# Fitting a minibinder to the loops of a ferredoxin

How can a helical protein grip a surface made of loops, where nonpolar side chains lie beside polar groups that must give up water to be buried? That is the problem posed by this site on the ferredoxin subunit of 3-phenylpropionate/trans-cinnamate dioxygenase from Bacillales.

Target sequence: MAWVKAAKVSDLAVGEMMQVAFDDEDVALYHTEDGFFATSDVCTHAAQSLSAGKLEGHIVACPRHGGKFDVRTGQPTAFPCVIPLATYAVEVRGDEVWIDYEA

Starting minibinder, 79 residues: SMTEEERLREQAREDIEAVLANLKRRYRAGELSREEVLAYIERFIETAPEPVQAVLRDEGGRPKPDEEILARMMRRVLQ

A model of the two together, with the target as the first chain:
């Protein structure tokens, strides 16, 4: 268990997402109306960057193939995606967003 | 140029090959159990739109039951 500061709350408006790079893994951080969430940034179907796609509510759409995931759970919500994304716990600490990155 | 029908079939083949390659990689890496692979293939077949279903049924030269399609995809992943 290793909590890492990923962003300031002010870095990411509701409806926005960003890539957060850790040593050997890219993570997507999402700011939804339900709060902040984090998943792997790599789509499980075609290895595309999800943070380069589109976020609508709590659903991220992969930029290439129409696959979609619920960012709160990592669960796929649209064909062709079937393998869930890894998810990471997120805490807001003051004006900072922290991710529990456990490689 | 490629017709819409031909483009949908080509896209369908790409999606099928991608899911099999992804599952195989994870299975060989020890990241997925045989039971998890089965569940993900079942979901892929269940959620597949008709162009994908048509390609799955036509592999092997004739229409096949869902059970035979599942078995072939499992073999492709586990082999």
């Amino acid at each position: 268990m290793a909590w890492v500061k990923a962003a300031k709350v002010s870095d990411l408006a509701v409806g926005e997402m960003m890539q957060v790079a850790f040593d050997d893994e890219d993570v997507a951080l999402y700011h939804t109306e339900d709060g902040f969430f984090a998943t792997s940034d790599v789509c499980t179907h075609a290895a595309q960057s999800l943070s380069a796609g589109k976020l609508e509510g709590h659903i991220v759409a992969c930029p290439r193939h129409g696959g979609k995931f619920d960012v709160r759970t990592g669960q796929p919500t649209a064909f062709p995606c079937v393998i869930p994304l890894a998810t990471y716990a997120v805490e807001v600490r003051g004006d900072e967003v922290w991710i529990d990155y456990e490689a | 140029s490629m017709t819409e029908e031909e483009r949908l079939r080509e896209q369908a083949r790409e999606d099928i090959e991608a899911v099999l390659a992804n599952l195989k990689r994870r299975y060989r890496a020890g990241e997925l159990s045989r039971e998890e692979v089965l569940a993900y293939i079942e979901r892929f077949i269940e959620t597949a739109p008709e162009p994908v279903q048509a390609v799955l049924r036509d592999e092997g030269g004739r229409p096949k039951p869902d059970e035979e399609i599942l078995a072939r995809m499992m073999r492709r992943v586990l082999q």

Every structure and outcome here is computed, and none comes from a measurement. Each trial makes substitutions in the best binder so far, called the reference, and is compared with it.

## Ala48Val and Pro49Gln

Binder loop residues Ala48 and Pro49 rest against target Phe79. Are Ala48Val and Pro49Gln likely to reinforce the interaction?

No, it is predicted to be severely undermined. No reliable bound arrangement emerges. Adding a branched side chain and removing proline's rigidity may distort the loop, though their effects cannot be separated.

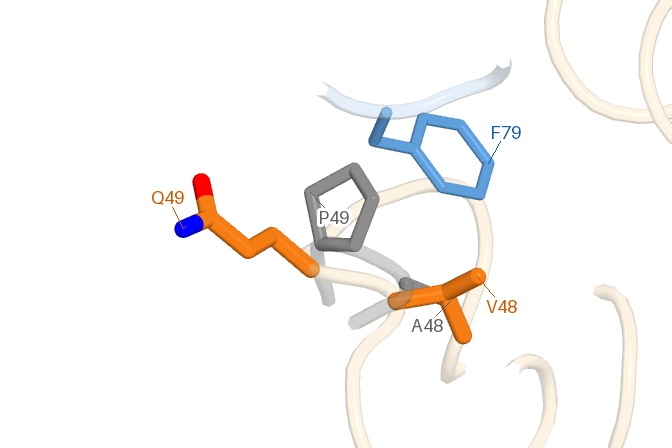
Ala48Val and Pro49Gln overlaid on the earlier pose near target Phe79, with old side chains gray, new ones orange and target residues blue. Throughout, dashed lines are the polar contacts of just the one model drawn; some don't hold up in repeat predictions, and the text doesn't count them.

## Val19Lys and Val52Thr

Binder Val19, in helix 1, grazes target His45 and Val82, while Val52, in helix 3, meets target Phe79. Would Val19Lys with Val52Thr be a gain or a loss for binding?

A large predicted loss. The binder's placement becomes uncertain. Both substitutions bring polarity to a largely nonpolar patch, where shedding water is probably costly.

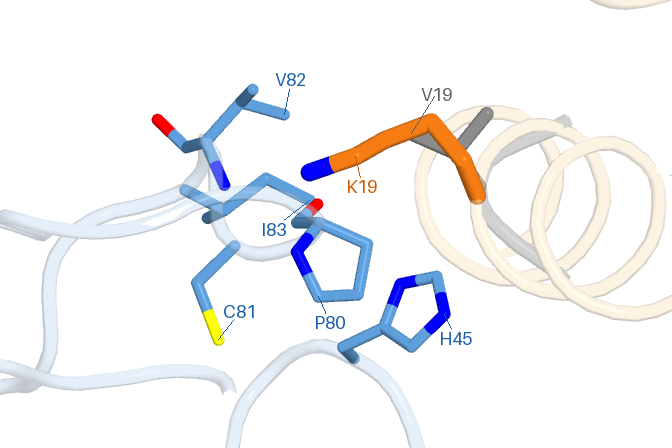
Val19Lys overlaid on the earlier pose, with target His45, Pro80, Cys81, Val82 and Ile83.

## Phe44Met

Phe44, in binder helix 2, lies against target Phe79 and Val82. Does Phe44Met count as gain, loss or neutral?

Gain, as modelled, and this variant becomes the reference. Met44 keeps only the Phe79 contact. Binder Val19 now reaches target Phe79 and Pro80, and binder Arg26 hydrogen-bonds to the backbone of target Thr44, although binder Asp15 and Ala18 give up some contacts. Flexible methionine may let helix 1 settle differently.

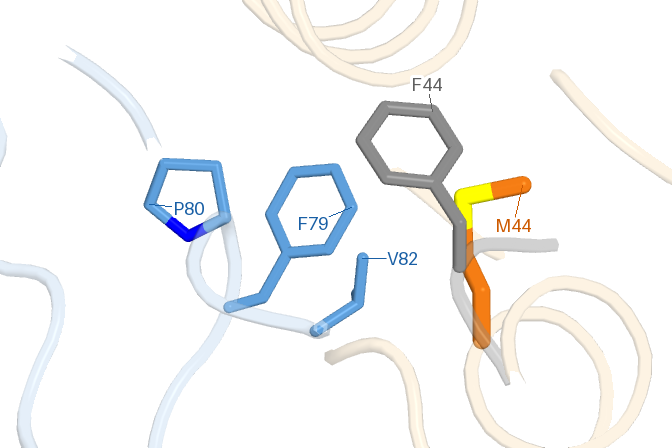
Phe44Met with target Phe79, Pro80 and Val82.

## Val19Ile

Binder Val19 now sits against target Phe79, Pro80 and Val82. Is binding diminished in the Val19Ile variant?

No, predicted binding is about the same, and the reference stays. Ile19 keeps Phe79 and Pro80 but loses Val82, whose backbone gains a hydrogen bond from binder Arg43. These changes may cancel.

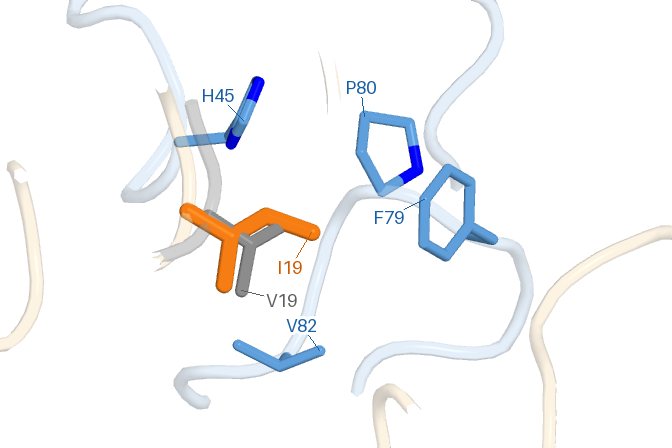
Val19Ile with target His45, Phe79, Pro80 and Val82.

## Asp66Val and Met73Asn

Asp66 and Met73, in binder helix 4, make no lasting contact with the target. Are Asp66Val and Met73Asn likely to reinforce the interaction?

No, it is predicted to be undermined. The new residues also stay off the target, so contacts do not explain the result. Valine and asparagine both suit helices poorly and might unsettle the fold.

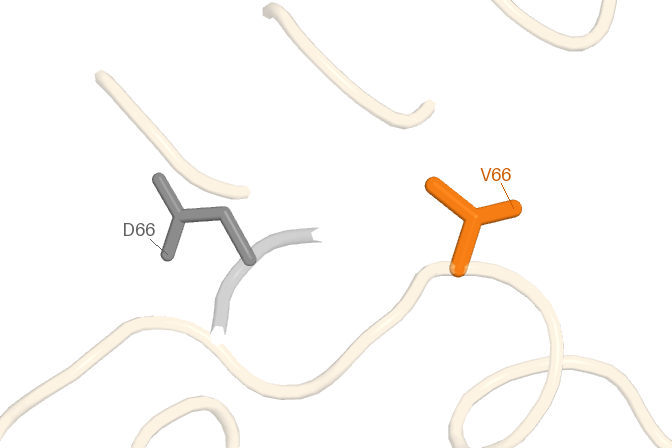
Asp66Val, with the old binder overlaid on the new pose and no target residue near enough to draw.

## Asp15Asn and Met44Asn

Binder Asp15, in helix 1, and binder Met44 both touch target Phe79. Would Asp15Asn with Met44Asn be a gain or a loss?

A large computed loss, with no dependable complex to inspect. Short, polar asparagine is plausibly a poor replacement for methionine beside an aromatic ring, but the lost charge at position 15 may also matter.

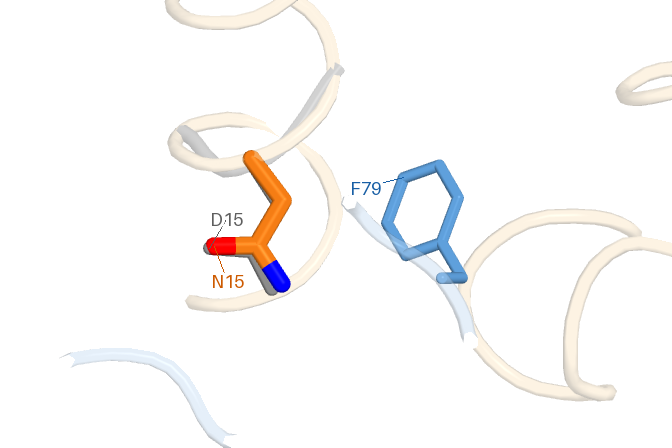
Asp15Asn overlaid on the earlier pose beside target Phe79.

## Ala18Val and Leu32Ile

Ala18, in binder helix 1, brushes target His45, and binder loop residue Leu32 skims target Ile83. Is Ala18Val with Leu32Ile a gain, a loss or neutral?

A predicted gain, and both substitutions enter the reference. Val18 settles against His45, while Ile32 has no persistent target contact. Among other shifts, binder Asn22 gains a hydrogen bond to the His45 backbone, and binder Arg26 loses its bond to target Thr44. Better coverage of His45 is a plausible cause, though neither substitution is tested alone.

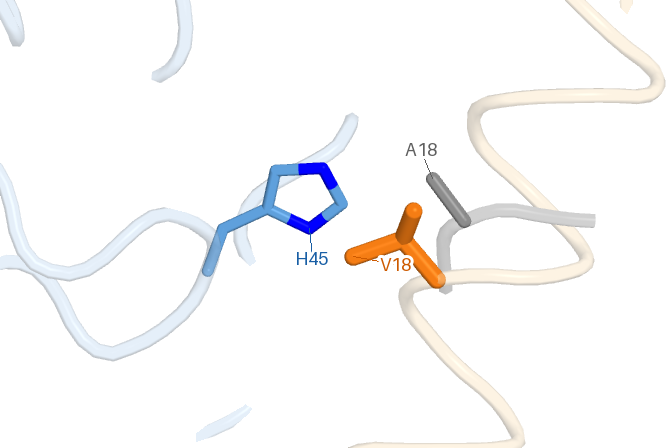
Ala18Val beside target His45.

## Asn22His and Tyr40Val

Asn22, in binder helix 1, hydrogen-bonds to the backbone of target Thr44 and His45. Tyr40, in binder helix 2, covers target Ile83 and Pro84. Is binding diminished by Asn22His with Tyr40Val?

Yes, predicted binding is greatly diminished. His22 keeps the backbone bonds and leans on His45, but Val40 touches target Val82 instead of Ile83 and Pro84. Losing the broad ring seems the likelier cause.

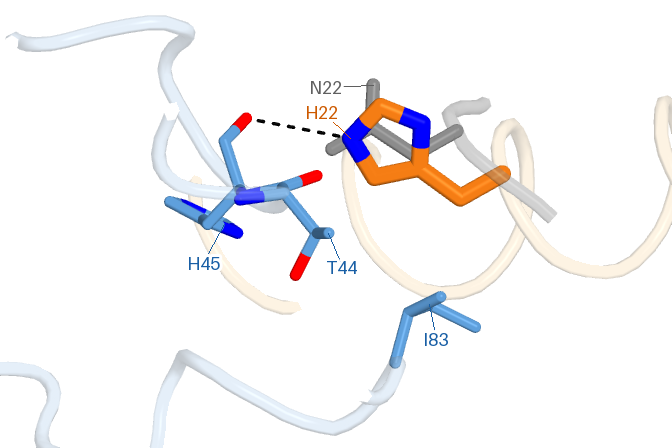
Asn22His with target Thr44, His45 and Ile83.

## Ile16Gly and Tyr40Leu

Ile16, in binder helix 1, just reaches target Phe79, and binder Tyr40 lies over target Ile83 and Pro84. Are Ile16Gly and Tyr40Leu likely to reinforce the interaction?

No, it is expected to be much weaker. Gly16 remains marginal at Phe79, and Leu40 only grazes target Val82, Ile83 and Pro84. Leucine may lack the ring's reach, while glycine may destabilize the helix.

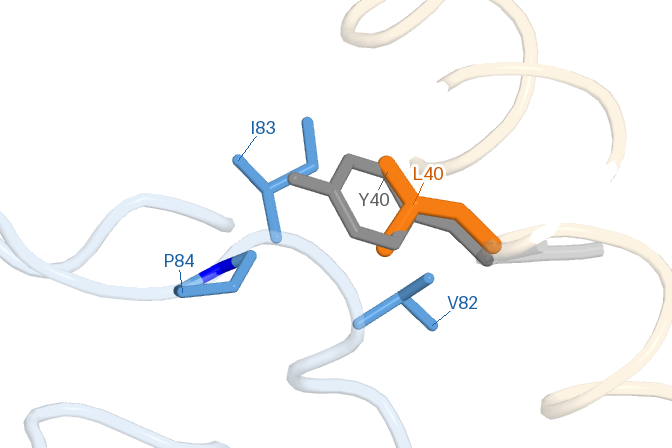
Tyr40Leu with target Val82, Ile83 and Pro84.

## Tyr40Glu and Met44Phe

Binder Tyr40 meets target Ile83 and Pro84, and binder Met44 now meets target Phe79 and Val82. Would Tyr40Glu with Met44Phe be a gain or a loss?

A large predicted loss. The binder finds no convincing placement. Since the starting design accommodates Phe44, suspicion falls on glutamate, which would put a charge against nonpolar side chains.

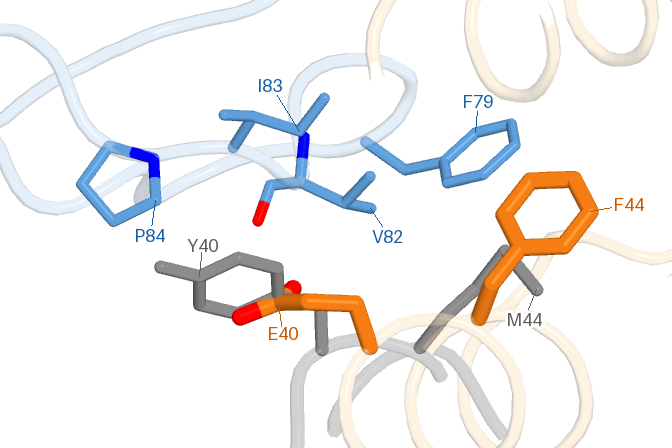
Tyr40Glu and Met44Phe with target Phe79, Val82, Ile83 and Pro84.

## Tyr40Phe and Ala48Leu

Binder Tyr40 rests on target Ile83 and Pro84, while binder Ala48 now only brushes target Phe79. Does Tyr40Phe with Ala48Leu count as gain, loss or neutral?

Neutral in the prediction, so neither is kept. Phe40 preserves the ring's contacts, and binder Leu48 and Val19 both engage Phe79. The tyrosine hydroxyl appears dispensable, although the substitutions could offset each other.

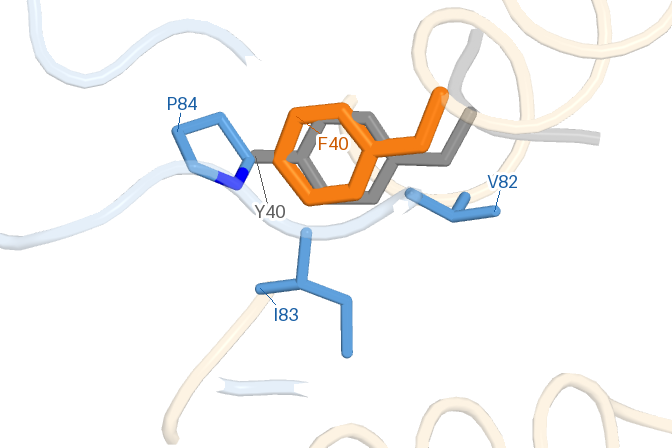
Tyr40Phe with target Val82, Ile83 and Pro84.

## Arg43Tyr and Met44Tyr

In binder helix 2, Arg43 hydrogen-bonds to the backbone of target Pro76, and Met44 touches target Phe79 and Val82. Is binding diminished by Arg43Tyr with Met44Tyr?

Yes, sharply so in the prediction, and the new contacts cannot be assigned reliably. Adjacent tyrosines may crowd a space that flexible side chains can fit, and arginine's hydrogen bond may be missed.

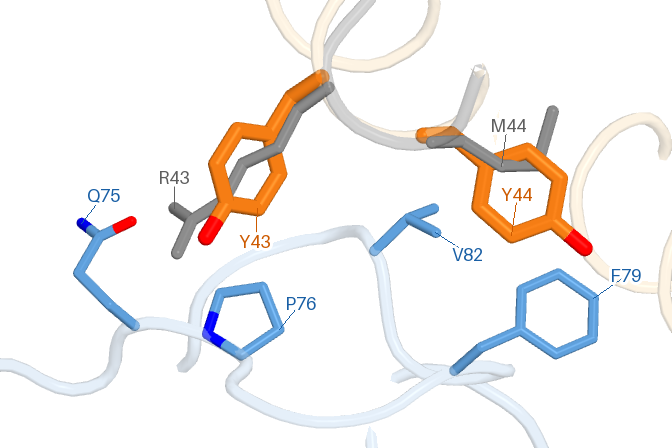
Arg43Tyr and Met44Tyr overlaid on the earlier pose, with target Gln75, Pro76, Phe79 and Val82.

## Val19Ile and Lys64Leu

Binder Val19 contacts target Pro80 and Val82, while binder loop residue Lys64 has no regular partner on the target. Are Val19Ile and Lys64Leu likely to reinforce the interaction?

Yes, it is predicted to be reinforced, and both join the reference. Ile19 spans target Phe79, Pro80 and Val82, while Leu64 stays outside the interface. Binder Arg43 now lies along target Pro76 and Val82 and hydrogen-bonds to the Val82 backbone, as binder Met44 loses its contacts. Val19Ile alone is neutral in the earlier trial, so the gain may depend on Leu64 or on the substitutions adopted since.

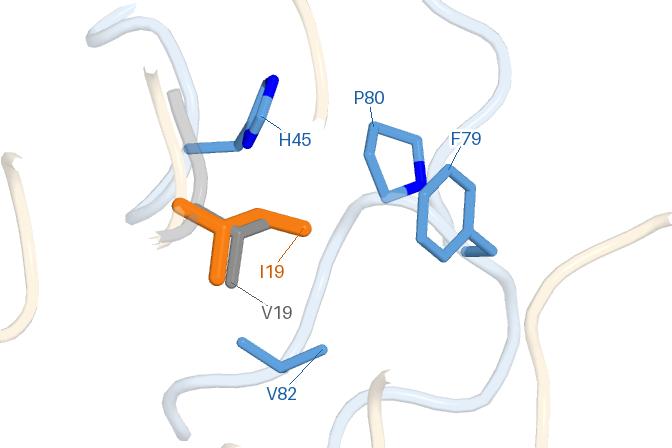
Val19Ile among target His45, Phe79, Pro80 and Val82.

## Asp15Met and Asn22Leu

Binder Asp15 lies against target Phe79 and Pro80, and binder Asn22 bonds to the backbone of target Thr44 and His45. Would Asp15Met with Asn22Leu be a gain or a loss?

A large modelled loss. Met15 retains the same partners, but Leu22 merely rests on His45, and binder Ile19 loses target Val82. Leucine's side chain cannot hydrogen-bond, which probably leaves the target backbone covered yet unsatisfied.

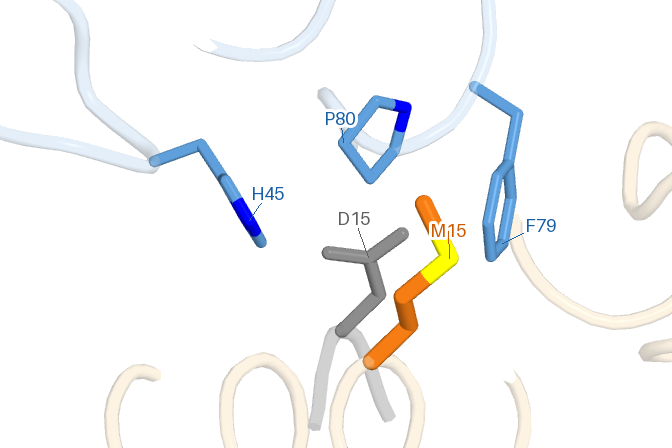
Asp15Met with target His45, Phe79 and Pro80.

## Val18Tyr and Arg43Met

Binder Val18 touches target His45. Binder Arg43 lies along target Pro76 and Val82, hydrogen-bonding to target Gln75 and the Val82 backbone. Is Val18Tyr with Arg43Met a gain, a loss or neutral?

A loss, predicted to be large. Tyr18 reaches target His45 and Ala46, but Met43 retains only nonpolar contact with Val82. Losing arginine's hydrogen bonds is a likely cause, though tyrosine's bulk may contribute.

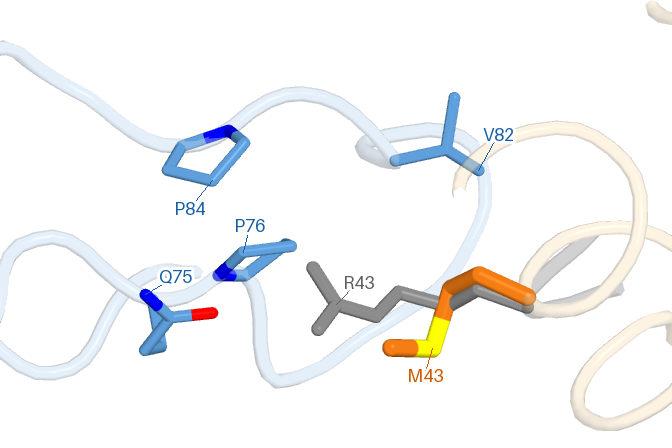
Arg43Met with target Gln75, Pro76, Val82 and Pro84.

## Leu23Phe and Thr47Trp

Leu23, in binder helix 1, meets target Ile83, and Thr47, in binder helix 2, skims target Phe79. Is binding diminished by Leu23Phe with Thr47Trp?

Yes, computed binding falls steeply. Phe23 touches target Val82 and Ile83, and Trp47 spreads over target Pro76 through Phe79 as well as Val82, but binder Ile19 loses Val82. The larger rings may disturb the existing fit even as they add contact.

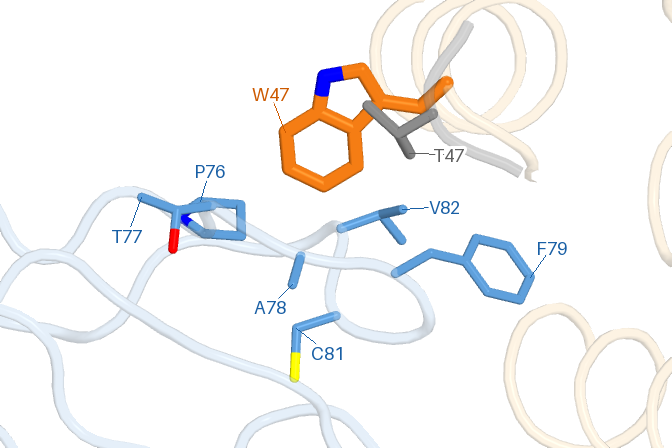
Thr47Trp with target Pro76, Thr77, Ala78, Phe79, Cys81 and Val82.

## Asp15Ser and Leu23Phe

Binder Asp15 contacts target Phe79 and Pro80, and binder Leu23 contacts target Ile83. Are Asp15Ser and Leu23Phe likely to reinforce the interaction?

No, it is predicted to be badly undermined, with no trustworthy bound structure. Both variants containing Phe23 fare poorly, which suggests crowding there, although neither isolates it.

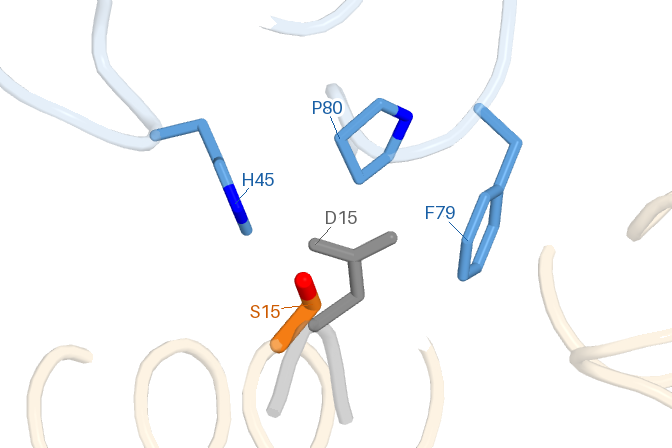
Asp15Ser overlaid on the earlier pose, with target His45, Phe79 and Pro80.

## Gln11Arg and Val18Met

In binder helix 1, Gln11 makes no consistent target contact, and Val18 rests on target His45. Would Gln11Arg with Val18Met be a gain or a loss?

Neither one, as predicted, and the reference stands. Arg11 grazes target Arg64 and His65, while Met18 touches target His45 and Ala46. Extra reach at this edge seems to add little.

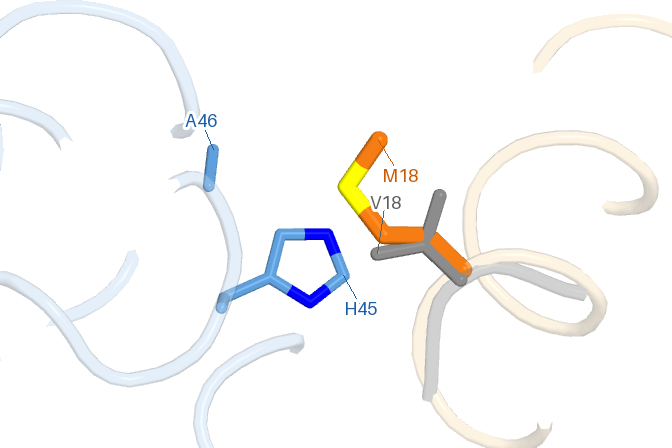
Val18Met with target His45 and Ala46.

## What does this target want from a binder?

The best design carries Phe44Met, Ala18Val, Leu32Ile, Val19Ile and Lys64Leu. Its predicted binding is far better than that of the starting design, and its interface is modelled with confidence.

Final sequence: SMTEEERLREQAREDIEVILANLKRRYRAGEISREEVLAYIERMIETAPEPVQAVLRDEGGRPLPDEEILARMMRRVLQ

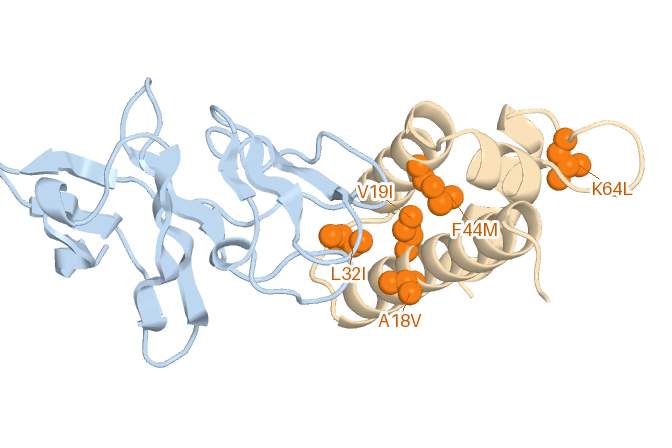
The final complex, with the target pale blue, the binder pale orange and side chains that differ from the start as orange spheres.

The predictions favor close nonpolar coverage of the target loop from Phe79 to Pro84. Binder position 19 suits valine or isoleucine, position 23 leucine, and position 40 an aromatic ring, either tyrosine or phenylalanine. Binder Asp15, Ala48, Pro49 and Val52 surround target Phe79, and binder Arg26 helps cover target Ile83. Methionine is preferred to phenylalanine at binder position 44, perhaps indirectly, since it ends up without a steady target contact.

They also favor polar anchors beside that patch: binder Asn22 bonding to the backbone of target Thr44 and His45, and binder Arg43 bonding to target Gln75 and the Val82 backbone. A moderate nonpolar side chain at binder position 18 suits target His45.

The predictions disfavor variants that put charge or polarity at binder positions 19 or 44, drop the ring at 40, remove the anchors' hydrogen bonds, add large rings at 23 or 47, or place poor helix formers in helices. These cautions come from paired substitutions, so each position's share remains an inference.